# Mutations in a minibinder against RimM

The target was ribosome maturation factor RimM from Desulfuromonas thiophila.

Target sequence: MPVNGIELRNDAGPLFRVGVVVATHGLRGDLRVRPATAGSLALADARELTVLLPSGERCLRTARRVSPHGASLLLALEGCSHIDQAQAYVGAELYMAQADLATPEDGSLYWHQLEGLRVIDRRLGVVGTLESLLETPGHDLYVVQGPYGEVLLPAVAAMIEAIDLEAGEMRVNLPEGLIGLND

Starting binder sequence: MSRKEKTRKKLQRRFKVLLKIIKDYDEELYEEFLEKYKEYKDDSDKLQEPFFELSEELQEIFEDDELTFGIVYANRESIKREIEREKKRR

Computed backbone of the complex, before any changes:
Amino acid sequence: MPVNGIELRNDAGPLFRVGVVVATHGLRGDLRVRPATAGSLALADARELTVLLPSGERCLRTARRVSPHGASLLLALEGCSHIDQAQAYVGAELYMAQADLATPEDGSLYWHQLEGLRVIDRRLGVVGTLESLLETPGHDLYVVQGPYGEVLLPAVAAMIEAIDLEAGEMRVNLPEGLIGLND
Amino acid sequence: MSRKEKTRKKLQRRFKVLLKIIKDYDEELYEEFLEKYKEYKDDSDKLQEPFFELSEELQEIFEDDELTFGIVYANRESIKREIEREKKRR
Repeated sequence: MPVNGIELRNDAGPLFRVGVVVATHGLRGDLRVRPATAGSLALADARELTVLLPSGERCLRTARRVSPHGASLLLALEGCSHIDQAQAYVGAELYMAQADLATPEDGSLYWHQLEGLRVIDRRLGVVGTLESLLETPGHDLYVVQGPYGEVLLPAVAAMIEAIDLEAGEMRVNLPEGLIGLND
Repeated sequence: MSRKEKTRKKLQRRFKVLLKIIKDYDEELYEEFLEKYKEYKDDSDKLQEPFFELSEELQEIFEDDELTFGIVYANRESIKREIEREKKRR
């Protein structure tokens, strides 16, 4: 699930945040990256990344290898082959141009395809309209506005049954705790 | 309904969600936080501390359970946003 993270621009247009470097990994320069959305496929196929360092400096880097590592990813950058070099990236944000966010083969969707969808729960019916994505250190959350007020929906596969772009609908199976409990 | 009262009711409801989650996992923690809930439920300012404390405990306990973690995190963030909205409308 793509991230609604237009936070930077370059000559080709807006850049989308796809992950954050949370630590070094090993001694050979690998970086442990938390994807902006759990299971984001953008980083898996990444080649060109815009890196926003904690200093505010932005630089262009090439991904040599991306591999799974639990809920995170391991990222090897060209020119980054030792832990001393890797340490400089801890805390850096990783961005990609929209053009580089290739249409995923597994049917994953990007935010611009999801914005505005009607969210329909199996039990509750219409929950609202998908208005924005709340980026947080833990989970990304869909912000849905409707008859139950503001509902924050974790962007996790367990809650999403189907997305029908032609009908403009996202079908979900919400646990009762996300909207409230009968008292 | 005043914004303070709206915040209190939302916090009460979300706290009960978290209590339900911990009840089946750890009865001692459940009783501890139930006592805090009963003591502070009518004062949203005082209820906030045990709410966020319980949410942090649950996030650690269920860090490998994506669904439960997501529910806890969504409830926590929903309350944070409500509190921020209340402060802006003093």

Nothing was measured in an assay: every structure and every effect on binding was a computed prediction.

## 1. F69->M

The binder mutation F69->M was predicted to leave it about as potent at binding as the starting sequence, which remained the parent sequence. On helix 4, phenylalanine had rested against target H139, whereas methionine only grazed it. Nearby, binder Y73 lost its hydrogen bond to target T136, while binder E77 gained contact with that threonine. The ring at position 69 seemed dispensable.

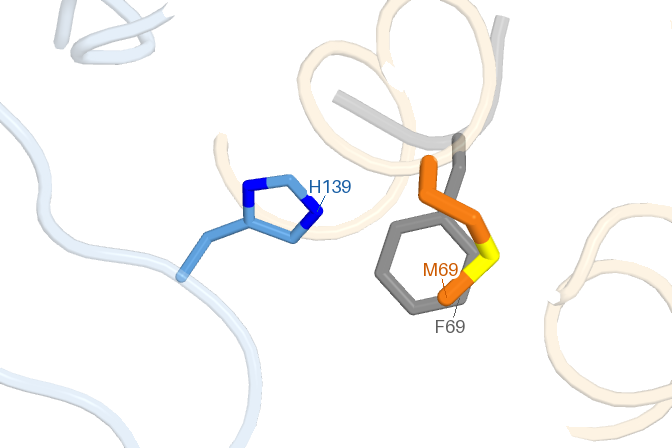
F69->M beside target H139, with the old side chain in gray, the new one in orange and the target in blue. Each close-up shows one of several predicted models, with close polar atoms joined by dashes; only those that persist from model to model count as bonds in the text.

## 2. E66->S

Computed affinity following E66->S turned out far lower. The helix 4 glutamate had lain against V156 in a target loop, and with serine the binder could not be placed reliably. Serine lacks both the reach and the charge of glutamate, and either loss may have mattered.

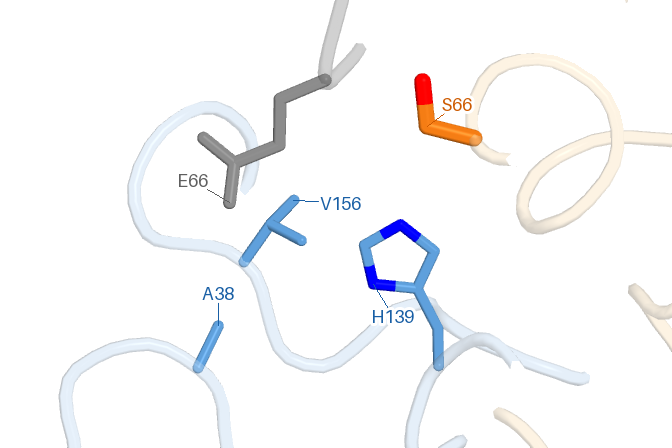
E66->S laid onto the parent's pose, near target A38, H139 and V156.

## 3. I71->L, A74->W, R81->K

Predicted affinity for the candidate carrying I71->L, A74->W and R81->K went down sharply. Along helix 4, I71 had touched target P175, A74 had nestled against target L152 and P154, and R81 had contacted L152 while forming a salt bridge with target E150. The new geometry was uncertain. Tryptophan may have overfilled the alanine site, but the loss could not be assigned to one mutation.

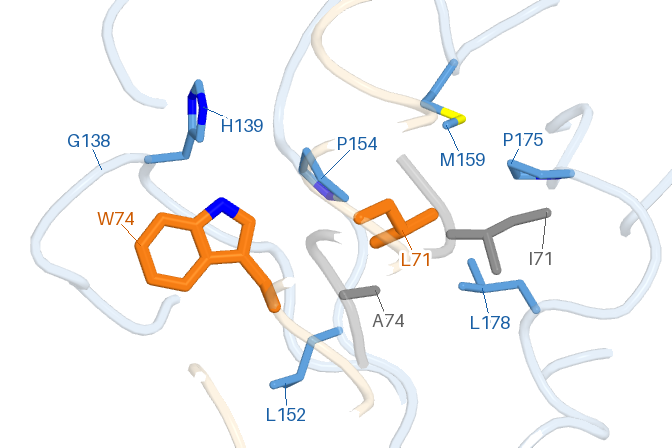
A74->W and I71->L among target residues including L152, P154 and P175.

## 4. E66->A

E66->A was predicted to be strongly unfavorable for binding, and no dependable arrangement emerged. A small nonpolar group served no better than serine beside target V156, again suggesting a need for glutamate's length or charge.

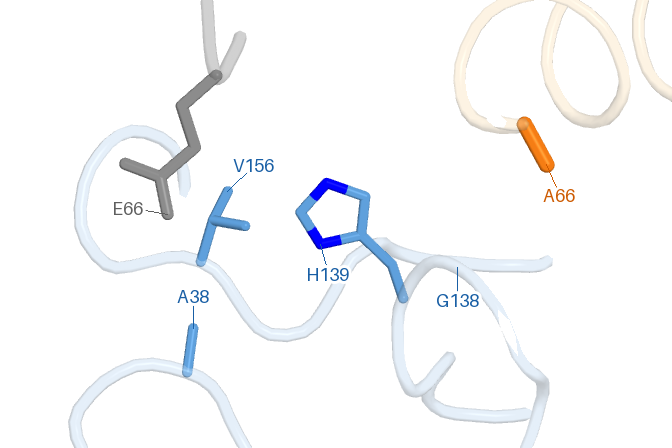
E66->A superimposed on the parent's pose, with target A38, G138, H139 and V156.

## 5. S78->V

Introducing S78->V gave looser predicted binding. The helix 4 serine had touched L152 on a target strand. Valine would ordinarily suit a leucine neighbor, and with the candidate's placement in doubt, the contacts did not explain the decline.

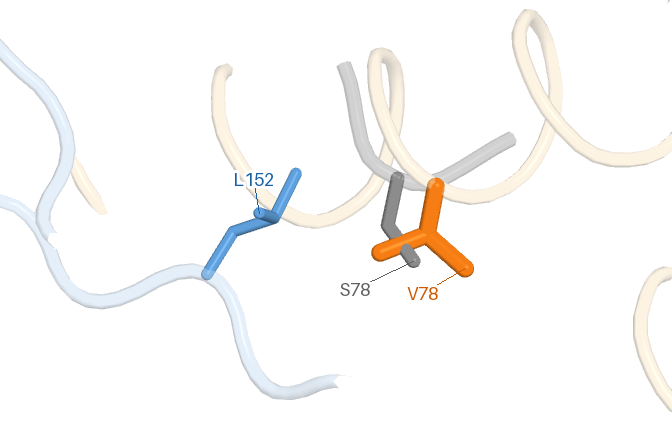
S78->V next to target L152.

## 6. E66->W

For E66->W, modelled binding to the target was far lower, with no trustworthy pose. A large hydrophobic residue beside target V156 thus fared as poorly as the small ones. All three replacements removed a carboxylate on a flexible chain, a plausible common cause, although E66 had shown no salt bridge to the target.

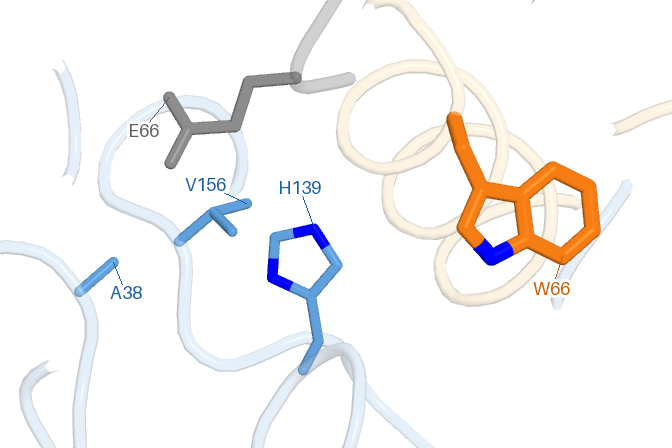
E66->W overlaid on the parent's pose, near target A38, H139 and V156.

## 7. R81->H

R81->H was predicted to render the binder less potent at binding than the parent sequence. Arginine had offered both a long chain to target L152 and a positive charge to target E150. Histidine, shorter and mostly neutral, probably could not fill both roles, though its own contacts remained unresolved.

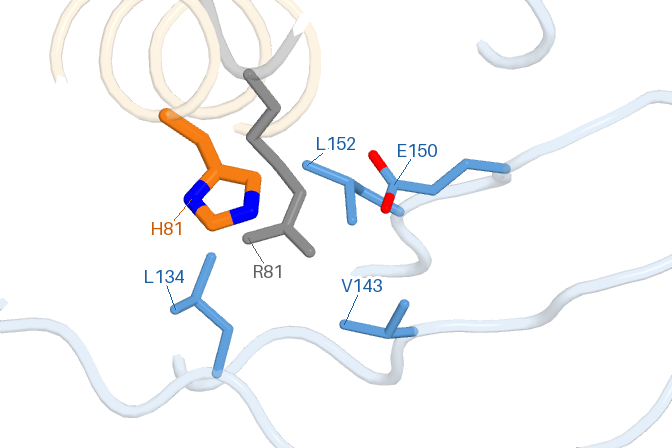
R81->H facing target L134, V143, E150 and L152.

## 8. G70->M

Expected affinity following G70->M turned out much lower. This helix 4 glycine had only brushed target H139 and P154, but sparse contact need not mean spare room. Methionine may have held the helix away from the target, although the pose was too uncertain to confirm it.

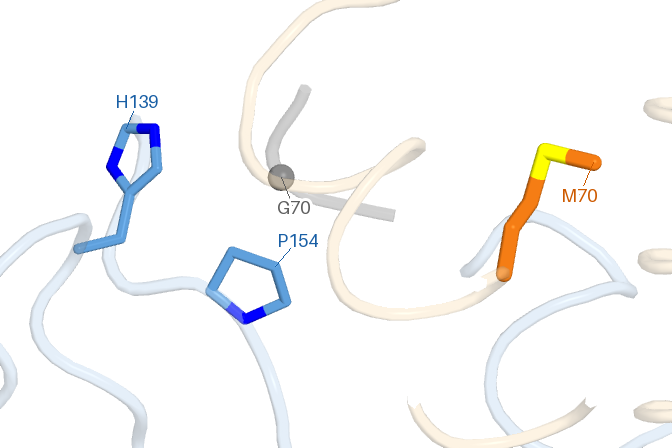
G70->M laid onto the parent's pose, beside target H139 and P154.

## 9. E77->Y

Predicted affinity for the E77->Y candidate went up, and it became the parent sequence. From helix 4, glutamate had reached only target L141; tyrosine kept that contact and added target L134 and T136. Binder A74 also gained contact with target L178. A broad aromatic ring probably covered the two strand leucines better than a charged side chain could.

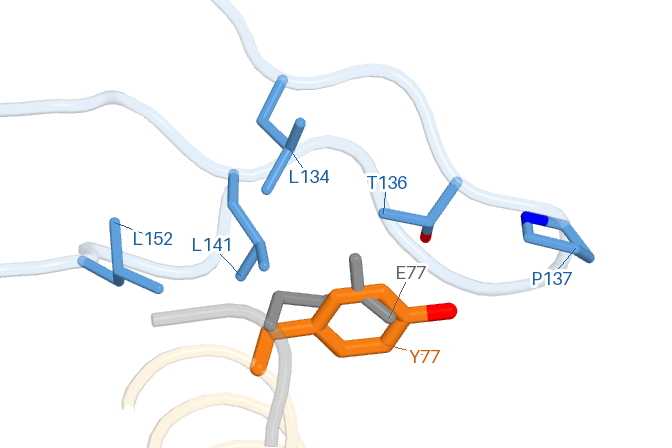
E77->Y with target L134, T136, P137, L141 and L152.

## 10. R14->Y, Y73->K, Y77->L

The combination of R14->Y, Y73->K and Y77->L was unfavorable for predicted binding and was not kept. On helix 1, Y14 preserved the hydrogen bond to the target L178 backbone and lay against target G177 and L178, but forfeited arginine's salt bridge with target D183.

On helix 4, K73 still touched and hydrogen-bonded to target T136, but lost tyrosine's packing against target G138, H139 and L141, and its backbone partner shifted from G138 to P137. Binder L77 reached only target L141. Elsewhere, binder I71 gained contact with target M159, while binder L67, A74 and N75 lost their links to target P175, L178 and G177, respectively. Reduced aromatic coverage and the missing salt bridge were both plausible causes.

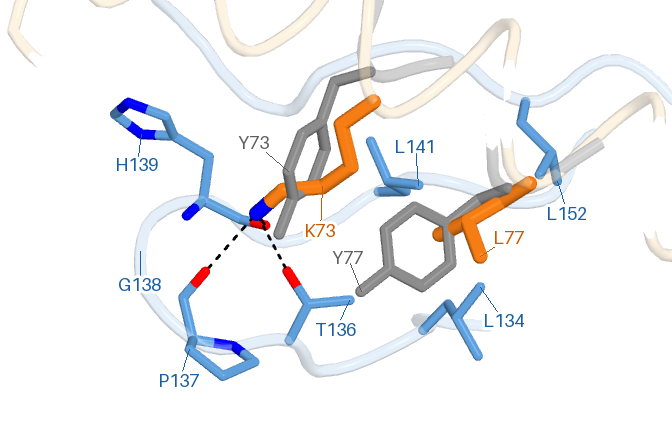
Y73->K and Y77->L near target residues including L134, T136, H139 and L141.

## 11. R13->N

Introducing R13->N produced tighter computed binding, and the mutation joined Y77 in the parent sequence. The helix 1 arginine had formed a salt bridge with target D183. Asparagine instead settled against target N182 and hydrogen-bonded to its backbone, while binder R14 lost its bond to the target L178 backbone. A short amide may have fitted this loop at less cost in flexibility than a long arginine.

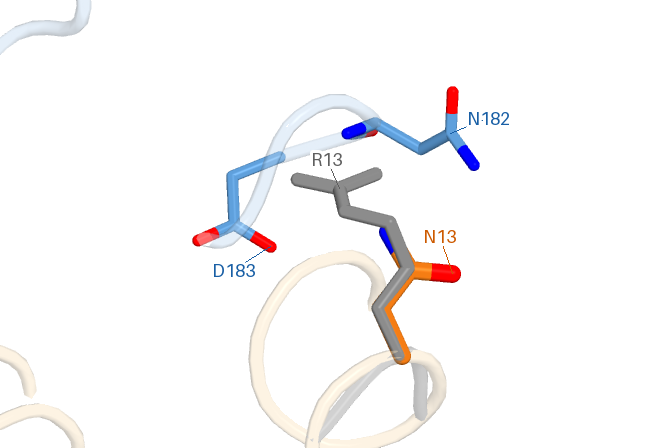
R13->N beside target N182 and D183, with the old binder laid onto the new pose.

## 12. L67->P, G70->D, R85->K

For L67->P, G70->D and R85->K together, predicted binding was far lower, and no reliable complex emerged. Binder L67 had rested on target A158, M159 and P175, binder G70 had skimmed target P154, M159 and L178, and binder R85 had paired with target E150. Proline may have distorted helix 4, or aspartate may have pressed a charge against nonpolar residues. Lysine at least preserved the positive charge, but the three effects were inseparable.

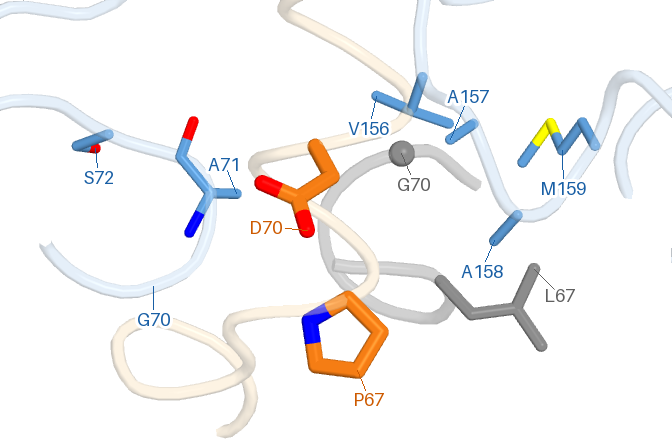
Binder G70->D and L67->P laid onto the parent's pose, with target residues including V156, A157, A158 and M159.

## 13. K10->V, I71->L, S78->T

Together, K10->V, I71->L and S78->T were predicted to make the binder more potent at binding than the parent sequence, and all three were carried forward. On helix 1, V10 touched target D183 as lysine had. Binder L71 retained target P175 and G177 and added L178, while binder T78, like the serine in this parent, scarcely reached target L152. Binder R14 regained its bond to the target L178 backbone, and binder A74 lost contact with target L152.

Closer engagement of target L178 was a plausible explanation, but no single mutation could be credited. I71->L had also appeared in candidate 3, where different companions accompanied the opposite result.

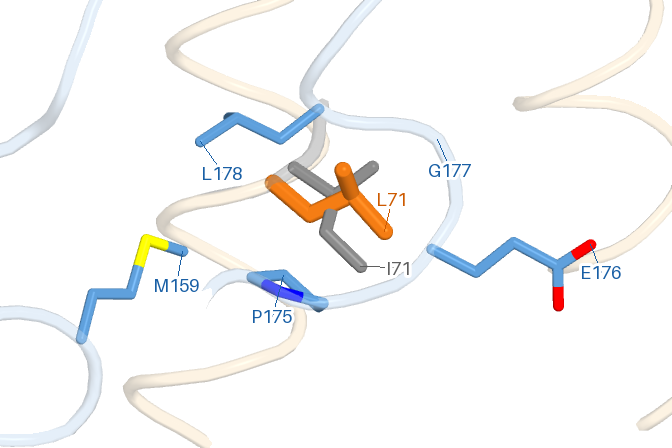
I71->L with target M159, P175, E176, G177 and L178.

## 14. K88->A

Computed affinity following K88->A turned out essentially unchanged, and the parent sequence stood. Neither side chain, near the end of helix 4, made lasting contact with the target, which probably accounted for the indifference.

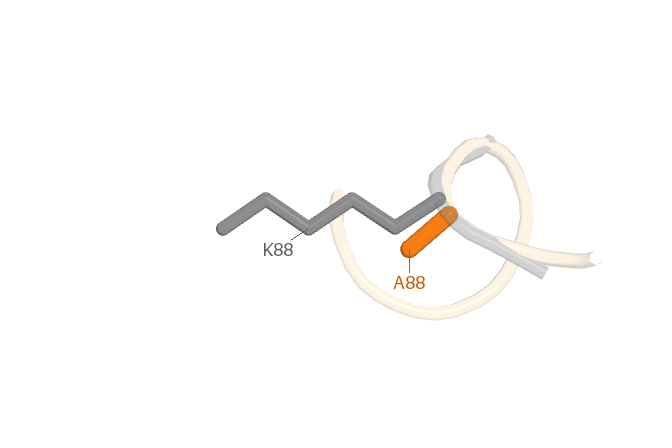
K88->A with the old binder laid onto the new pose and no target residue close enough to draw.

## 15. P50->A, L67->E, G70->A

Predicted affinity for the candidate with P50->A, L67->E and G70->A stayed about the same, and it was not adopted. Position 50, on helix 3, had no persistent target contact in either form. Binder E67 kept target A158 but gave up M159 and P175, whereas binder A70 made firmer contact with target P154 and reached V156. Binder Y77 picked up target L134 again, and binder E66 lost its packing and backbone hydrogen bond with target A158. Gains and losses may have cancelled; a methyl group, at least, seemed to fit at position 70.

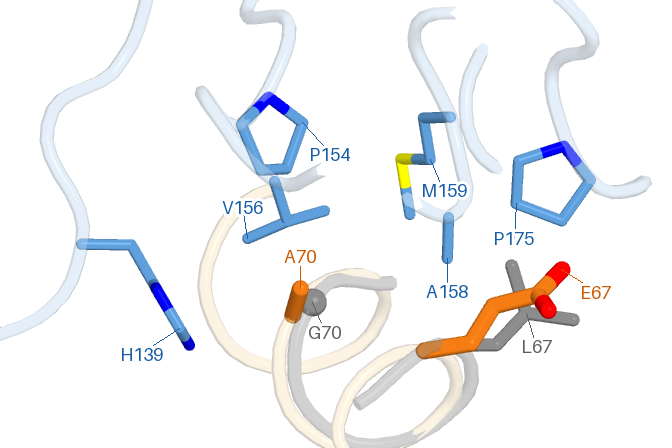
L67->E and G70->A among target H139, P154, V156, A158, M159 and P175.

## 16. Q59->M, L67->E, G70->A

The set Q59->M, L67->E and G70->A was roughly neutral for modelled binding, so the parent sequence was retained. Neither residue at position 59, on helix 3, engaged the target steadily. Binder E67 held target A158 and P175 but lost M159, and binder A70 again met target P154 and V156. Binder Y77 gained target L134, while binder E66 and L71 lost packing against target A158 and P175, respectively. The shared pair of mutations again appeared to trade contacts evenly.

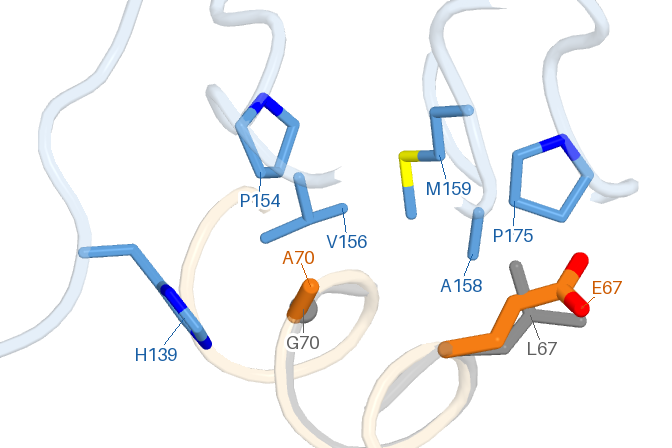
L67->E and G70->A near target P154, V156, A158, M159 and P175, with the old binder laid onto the new pose.

## The resulting design

The best design was candidate 13, which carried K10->V, R13->N, I71->L, E77->Y and S78->T. Its predicted binding was far better than that of the starting sequence, and its interface was modelled with confidence.

Final binder sequence: MSRKEKTRKVLQNRFKVLLKIIKDYDEELYEEFLEKYKEYKDDSDKLQEPFFELSEELQEIFEDDELTFGLVYANRYTIKREIEREKKRR

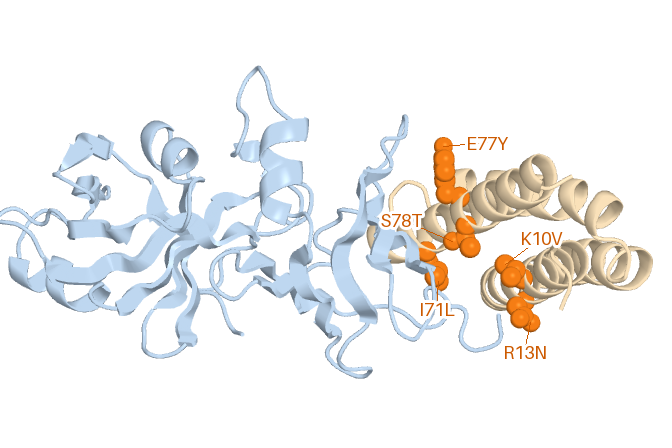
The final complex, with the target in pale blue, the binder in pale orange and side chains that differ from the start as orange spheres.

## What the predictions favored

Binder helix 4 carried most of the interface. The predictions favored tyrosine at 77, over target T136 and L141, alongside Y73, which combined ring packing with hydrogen bonds to target T136 and G138. They also favored glutamate at 66, beside target V156 and A158, and arginine at 81, which shared target E150 with binder R85.

The target loop from P175 to D183 took both kinds of chemistry: nonpolar packing from binder V10, V17, L67 and L71, backbone hydrogen bonds from binder N13, R14 and N75, and salt bridges from binder R14 and K20. At position 13, a short amide was preferred to arginine.

The predictions argued against replacing binder E66, and against methionine at 70, valine at 78 or histidine at 81. Tryptophan at 74, proline at 67, aspartate at 70 and removal of the two tyrosines were suspect, though tested only in combinations. Overall, they favored small residues at 70 and 74, where the helix passed target P154, and broad rings at 73 and 77, where there was surface to cover.